Nanobody recognition of an isochorismatase-like protein

The binder covers a surface made of an exposed, partly hydrophobic helix and a neighbouring recess lined by loops and short helices. This surface belongs to an isochorismatase-like domain-containing protein from Pseudomonadota. All structures and binding outcomes here are computed rather than measured, and may be mistaken.

Target sequence: MKTALLVIDVQNEYFAGGKFPQENADETAQKIAAEIHRAQTDGRLVVGVRHVSPEGAALFARGSHGADLHTSVADLLSDKPLVQKAHADCFLETDLAEILTRHSIEALDICGMMTQNCVTHTALSPAAAAYRVRVLGGLCAAPSELIHQIALRALADRTAVV

Starting nanobody: QVQLVESGGGLVQAGGSLRLSCAASGYTDAGAIFGWFRQAPGKEREGVAAMVADGRYKLYADSVKGRFTISRDKGKNTVYLQMDSLKPEDTATYYCAALPIGSSEPTLMHWGQGTQVTVSS

The two are predicted to dock like this:
Amino acid sequence: MKTALLVIDVQNEYFAGGKFPQENADETAQKIAAEIHRAQTDGRLVVGVRHVSPEGAALFARGSHGADLHTSVADLLSDKPLVQKAHADCFLETDLAEILTRHSIEALDICGMMTQNCVTHTALSPAAAAYRVRVLGGLCAAPSELIHQIALRALADRTAVV
Amino acid sequence: QVQLVESGGGLVQAGGSLRLSCAASGYTDAGAIFGWFRQAPGKEREGVAAMVADGRYKLYADSVKGRFTISRDKGKNTVYLQMDSLKPEDTATYYCAALPIGSSEPTLMHWGQGTQVTVSS
């Protein structure tokens, strides 16, 4: 089954020095980097996702350091397809579905940030129904561990969480 | 816009009980997560309890499990935290938060002014 690894919003805004640091962000990013390496070895397509908001926005403002990919993944994603989005749902108004179709993808492994927001919206997108979706729960982060765990619990009723 | 107003705090002796309320207004919601957080002086704000809006799942910090109960009155759009068997270490300012799963873009968390809970020994 042809599988893609989707790496959602691992960007400086969610780390120390950004405007909305996530709990365990650095540890989560290291696990995500390791998963990118595993995906390269086991033949999964890796797709990066970067959220960009208008200049002056509270989070991910265009041109800000916060909108840049975090150093933990930036080099690893530099030769991979990169989707830029302005909505929580990675499919909405992006070329994600076209990329996945072009590579004949049948399954989608999802990781990244935030567990309760962009991860959830993407996993539950109407467009995601075309794929066998798995949310890689240990490779997601949220503003607190409690938010992270309840978000995963809520997702588990509606999609696969591993 | 969304407004969250906490109430019900006070001074209580160890072993006592309090019920906190969080009135939500301006909120529309399929799939929201509601949470209670607390912050003691000199400490970081920490999660205490969370629930999904439809009540199917509730989670608690280990330090309060078995003593605190989160609940919601859908008709009044109010979230509660029932705190039983209170201990001095539960002394903190308590805040509620709502995190819309349906939010169309990443947003900062919104916090109210909080309500003080003081547990005397």

Numbering is sequential along each chain, without an antibody scheme. Initially, the binder's CDR1, CDR2 and framework residue F37 meet the target helix from L146 to D157, while CDR3 reaches toward target H51, F60, N117 and H121. Each mutant is built from and compared with the reference, the best design so far. Edited positions always belong to the binder.

1. Against the reference, Y to F at position 57 likely ties on binding. This CDR2 ring still lies against target R153, A154 and D157 and adds I150, but loses its hydrogen bond to D157. Binder S103 also loses a bond to target N117. The hydroxyl therefore seems dispensable, and the starting design remains the reference.

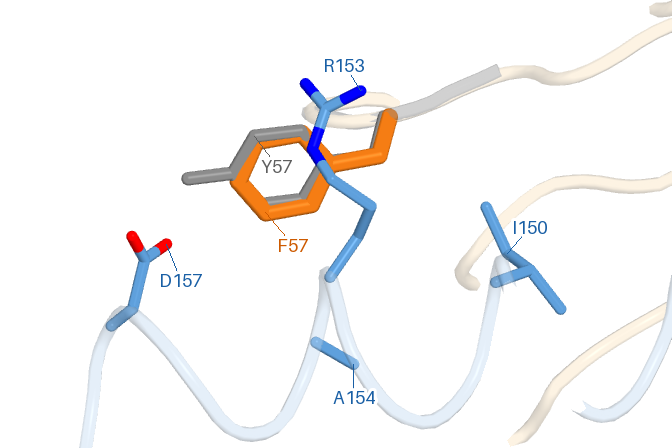
Y to F at position 57 beside target I150, R153, A154 and D157, with the old side chain gray, the new one orange and target residues blue. Dashes in these pictures mark polar contacts in a single prediction; the discussion ignores those that don't recur across predictions.

2. A mutant combining V to G at position 52, Y to W at 57, K to E at 58 and T to M at 107 has its predicted binding judged far worse. It cannot be placed reliably on the target. Glycine removes the CDR2 side chain that touched target I150, a plausible cost, although no edit is tested alone.

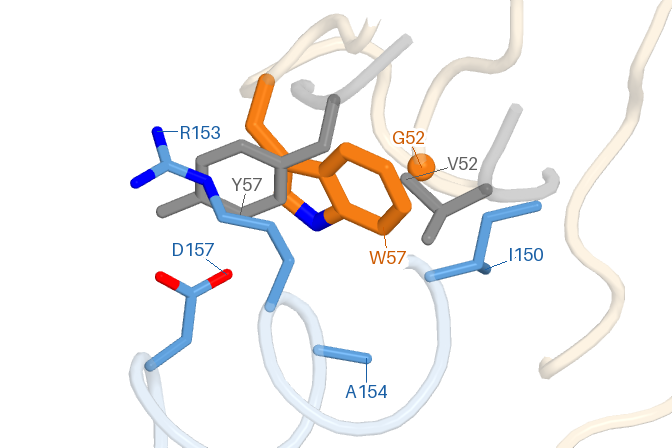
Y to W at position 57 and V to G at 52, with target I150, R153, A154 and D157.

3. The mutant with E to W at position 105 is predicted to be neither stronger nor weaker than the reference. The CDR3 glutamate only grazes target A86, A88 and N117, and tryptophan does the same while brushing H51. A large hydrophobic ring apparently gains little where it stays so loosely engaged.

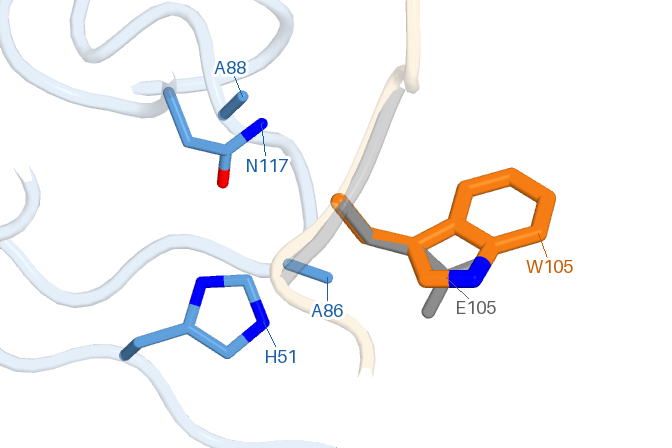
E to W at position 105, with target H51, A86, A88 and N117.

4. With I to Q at position 33, Y to K at 57, K to W at 58 and T to M at 107, the binder appears in the model to underperform the reference. K57 forms a salt bridge with target D157, W58 makes a backbone hydrogen bond to R153, and M107 stays peripheral. However, position 57 loses target A154, and Q33 in CDR1 keeps I150 but loses A151. The new polar contacts may not repay the reduced hydrophobic cover of the helix.

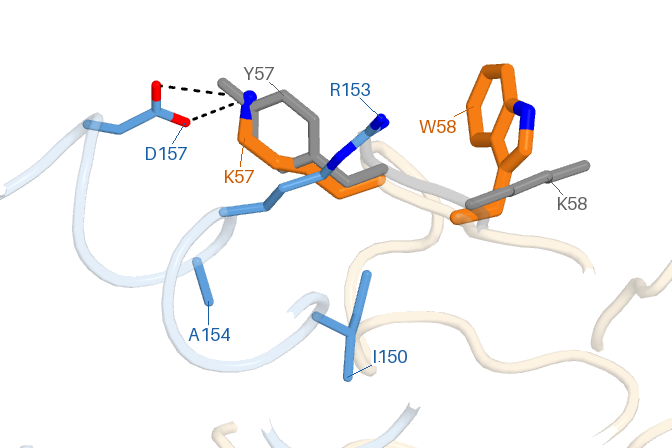
Y to K at position 57 and K to W at 58, with target I150, R153, A154 and D157.

5. Against the reference, the combination of I to R at position 33, A to P at 50, I to S at 101 and S to T at 103 likely loses heavily on binding. No dependable complex emerges. Arginine brings charge toward target I150 and A151, and proline may distort the strand facing L146 and I150, but the cause is unresolved.

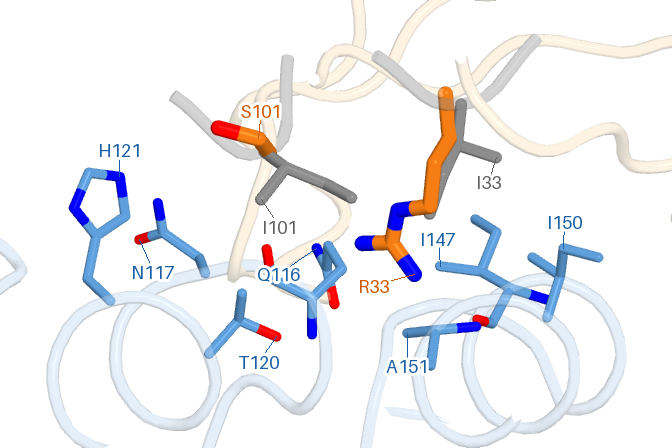
I to R at position 33 and I to S at 101, laid onto the reference pose, with target Q116, N117, T120, H121, I147, I150 and A151.

6. The mutant carrying A to Y at position 50, L to R at 99, E to Q at 105 and P to L at 106 is judged far worse in predicted binding. Its placement is again uncertain. Tyrosine could crowd target L146 and I150, arginine replaces a leucine against Q116 and I147, and leucine reshapes the contact with H51, F60 and C118. Any of these could contribute.

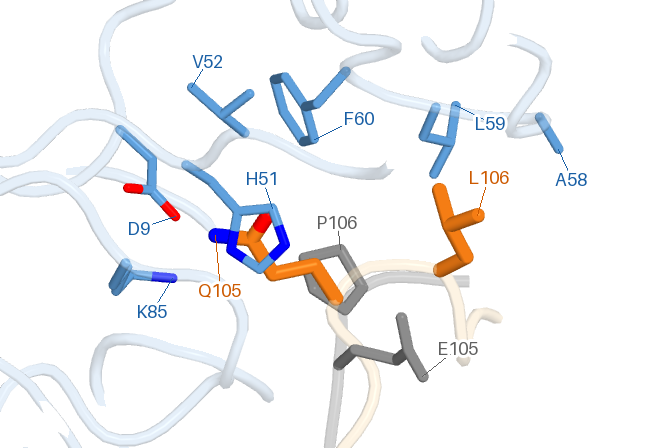
P to L at position 106 and E to Q at 105, laid onto the reference pose, with target D9, H51, V52, A58, L59, F60 and K85.

7. The mutant with S to E at position 103 is expected to bind about as strongly as the reference. The CDR3 backbone hydrogen bonds from this position to target N117 and H121 give way to glancing contacts with those residues and A88. The contacts do not explain why this loss costs nothing evident.

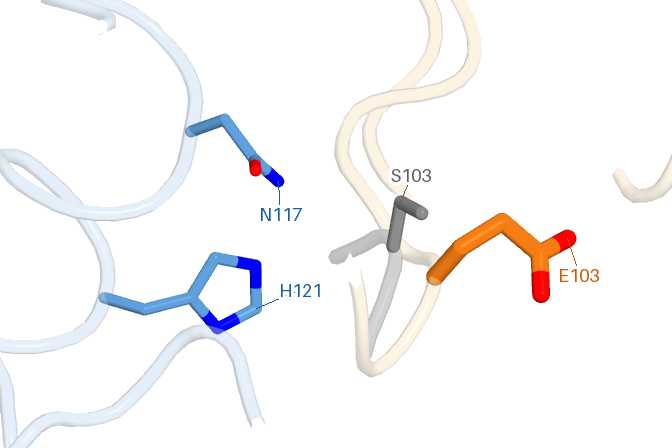
S to E at position 103, with target N117 and H121.

8. With I to S at position 101 in place, the binder is predicted to outbind the reference. This CDR3 residue keeps its backbone hydrogen bond to target H121 but gives up contact with T120, and binder I33 loses target A151. A small polar residue may suit the surroundings of target Q116 and H121, although no new contact accounts for the gain. This mutant becomes the reference, and its result suggests that the same edit was not the main liability in mutant 5.

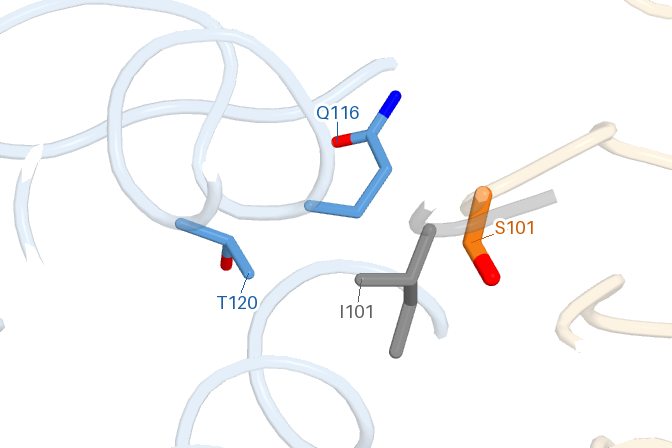
I to S at position 101, with target Q116 and T120.

9. Against the new reference, G to T at position 102, S to T at 104, E to R at 105 and P to I at 106 together likely win on binding. T102 now bonds through its backbone to target N117 and H121, and R105 likewise to N117. T104 bonds to target H87, while the backbone pairing with A88 passes from position 104 to S103, which releases N117 and H121 as bonding partners. I106 retains proline's contacts with target H51, F60 and C118, and S101 gains hydrogen bonds to H121 and the Q116 backbone. The loop seems to settle into a better bonded arrangement, for which no single edit can be credited. All four are carried forward.

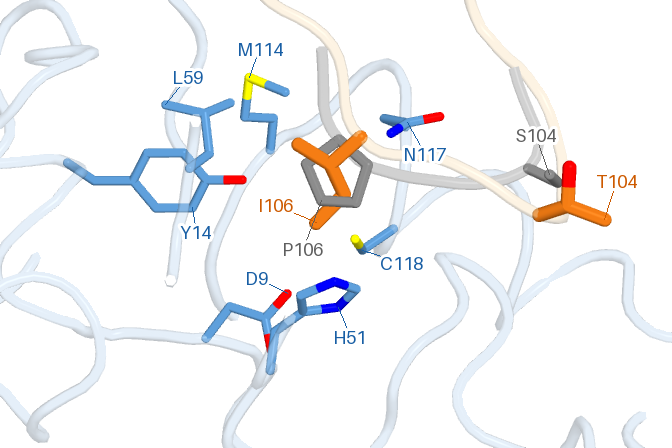
P to I at position 106 and S to T at 104, with target D9, Y14, H51, L59, M114, N117 and C118.

10. The mutant with L to Y at position 59 is judged equivalent to the reference in predicted binding. Tyrosine preserves this CDR2 position's contacts with target Q149 and I150 and extends to L146. There appears to be room for a ring, but no clear benefit, so leucine stays.

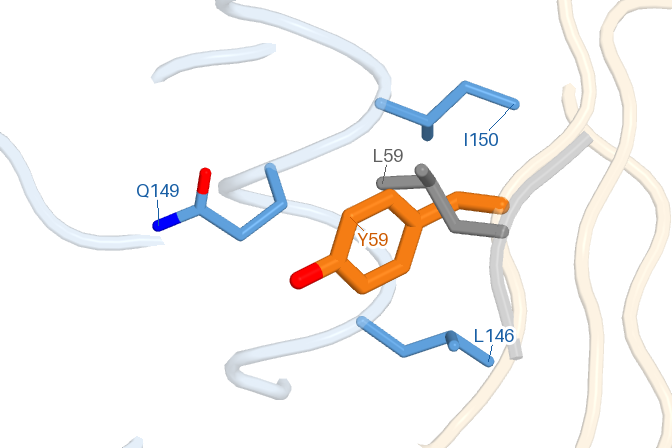
L to Y at binder position 59, with target L146, Q149 and I150.

11. The mutant with S to V at position 103 is modelled as neither the stronger nor the weaker binder. Like serine in the current reference, valine pairs its backbone with those of target A88 and D89 and rests against H121. Main-chain bonding would explain why the hydroxyl can go.

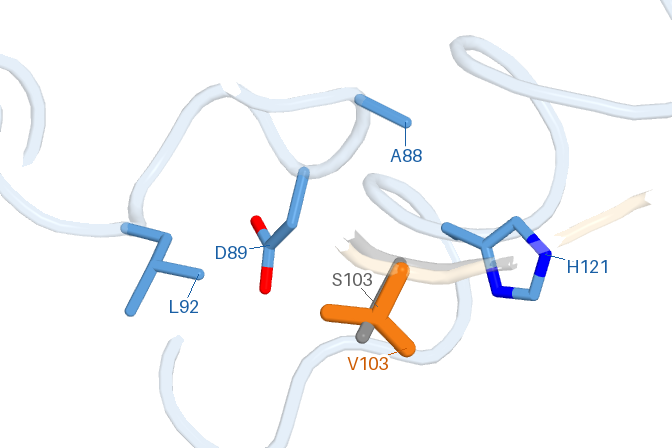
S to V at position 103, with target A88, D89, L92 and H121.

12. With V to Y at position 52, Y to N at 57, S to I at 101 and T to L at 104, the binder appears to match the reference in predicted binding. Y52 adds target A154 to its I150 contact, and L104 keeps the backbone bond to H87. N57 loses tyrosine's bonds to target R153 and D157, I101 trades its hydrogen bonds for contact with Q116, and binder R56 loses its salt bridge to D157. Added hydrophobic contact may offset these losses, but the edits cannot be separated and none is kept.

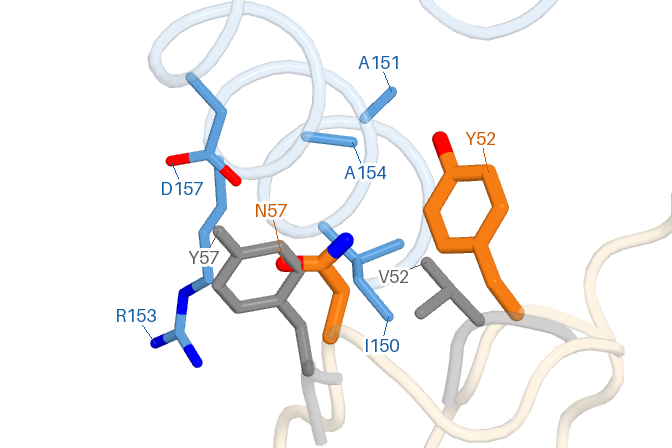
Y to N at position 57 and V to Y at 52, with target I150, A151, R153, A154 and D157.

13. Against the reference, the set of L to F at position 99, S to N at 103, R to S at 105 and I to L at 106 likely loses by a wide margin on binding. N103 preserves serine's contacts, but F99 loses target P143, S105 loses the bond to N117, and binder M109 leaves I147. L106 no longer holds target H51, F60 or C118. Leucine may fit this recess poorly, though both mutants containing it also enlarge position 99, so the blame remains uncertain.

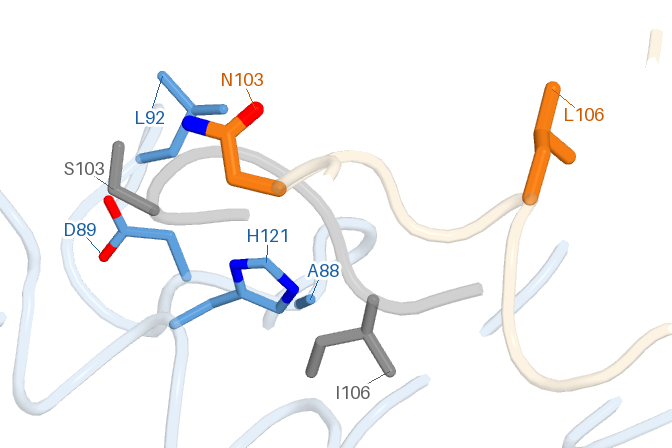
I to L at position 106 and S to N at 103, with the reference laid onto the mutant's pose and target A88, D89, L92 and H121 shown.

14. A mutant with V to T at position 52, L to V at 99, S to P at 103 and M to I at 109 has its computed binding judged equivalent. T52 still meets target I150, V99 keeps Q116 and I147 while losing P143, and I109 retains F20, P143 and I147. Even proline preserves the backbone pairing with target A88 and D89, presumably through its carbonyl. These compact replacements seem to leave the interface largely intact.

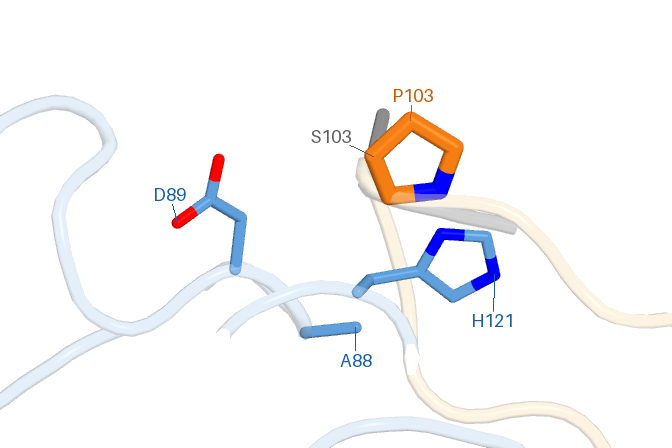
S to P at position 103, with target A88, D89 and H121.

15. The mutant with S to A at position 103 is predicted to bind no more and no less strongly than the reference. Contacts with target A88, D89 and H121 are unchanged, further suggesting that this position works mainly through its backbone.

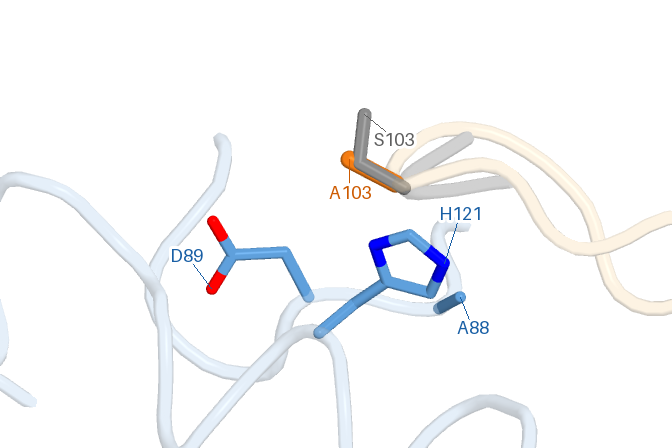
S to A at position 103, with target A88, D89 and H121.

16. With L to P at position 59 in place, the binder is expected to underperform the reference. Proline keeps target I150 and exchanges Q149 for L146, while binder F37 loses target I147 and binder A50 loses I150. Since tyrosine is tolerated here, proline's constrained backbone may be disturbing how the neighbouring strands meet the helix.

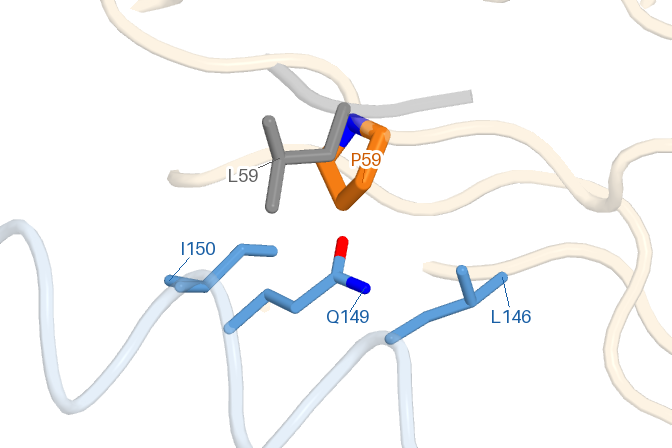
L to P at binder position 59, with target L146, Q149 and I150.

17. Against the reference, M to V at position 109 likely ties on binding. The shorter CDR3 side chain keeps target F20 and P143 but no longer reaches I147. Other contacts shift, including loss of the bond from binder S101 to target Q116. A smaller hydrophobic residue seems sufficient, and the reference stands.

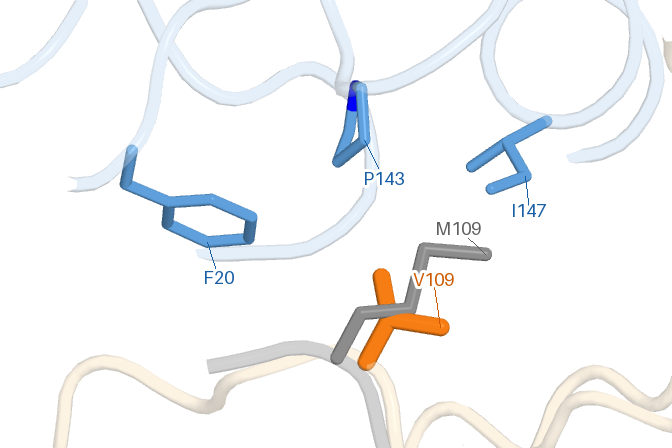
M to V at position 109, with target F20, P143 and I147.

The best design overall is mutant 9, which carries S101, T102, T104, R105 and I106. Its modelled interface is confident, and it is predicted to bind far better than the starting nanobody.

Final nanobody: QVQLVESGGGLVQAGGSLRLSCAASGYTDAGAIFGWFRQAPGKEREGVAAMVADGRYKLYADSVKGRFTISRDKGKNTVYLQMDSLKPEDTATYYCAALPSTSTRITLMHWGQGTQVTVSS

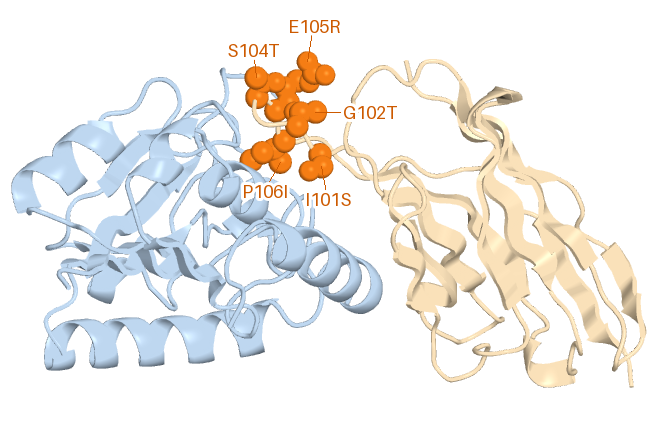
The whole final complex, with the target pale blue, the binder pale orange and the side chains that differ from the start as orange spheres.

The predictions favor hydrophobic cover of target L146, I147 and I150, supplied by binder I33, F37, A50, V52, L59 and L99, with L108 and M109 against target F20. Binder R56 and Y57 reach target D157, although their polar bonds appear expendable. In CDR3, the predictions favor a small polar residue at 101 and a backbone able to bond with target H87, A88, D89, N117 and H121, as it does with T102, T104 and R105 present. Isoleucine at 106 fills the recess by target H51, F60 and C118. Position 103 accepts varied side chains, and 109 accepts shorter hydrophobic ones.

The clearest edit to avoid is proline at binder position 59. Polar or charged residues at 33, glycine at 52, proline or tyrosine at 50, larger residues at 99 and leucine at 106 are also suspect, but their predicted losses come only from mutants with several edits.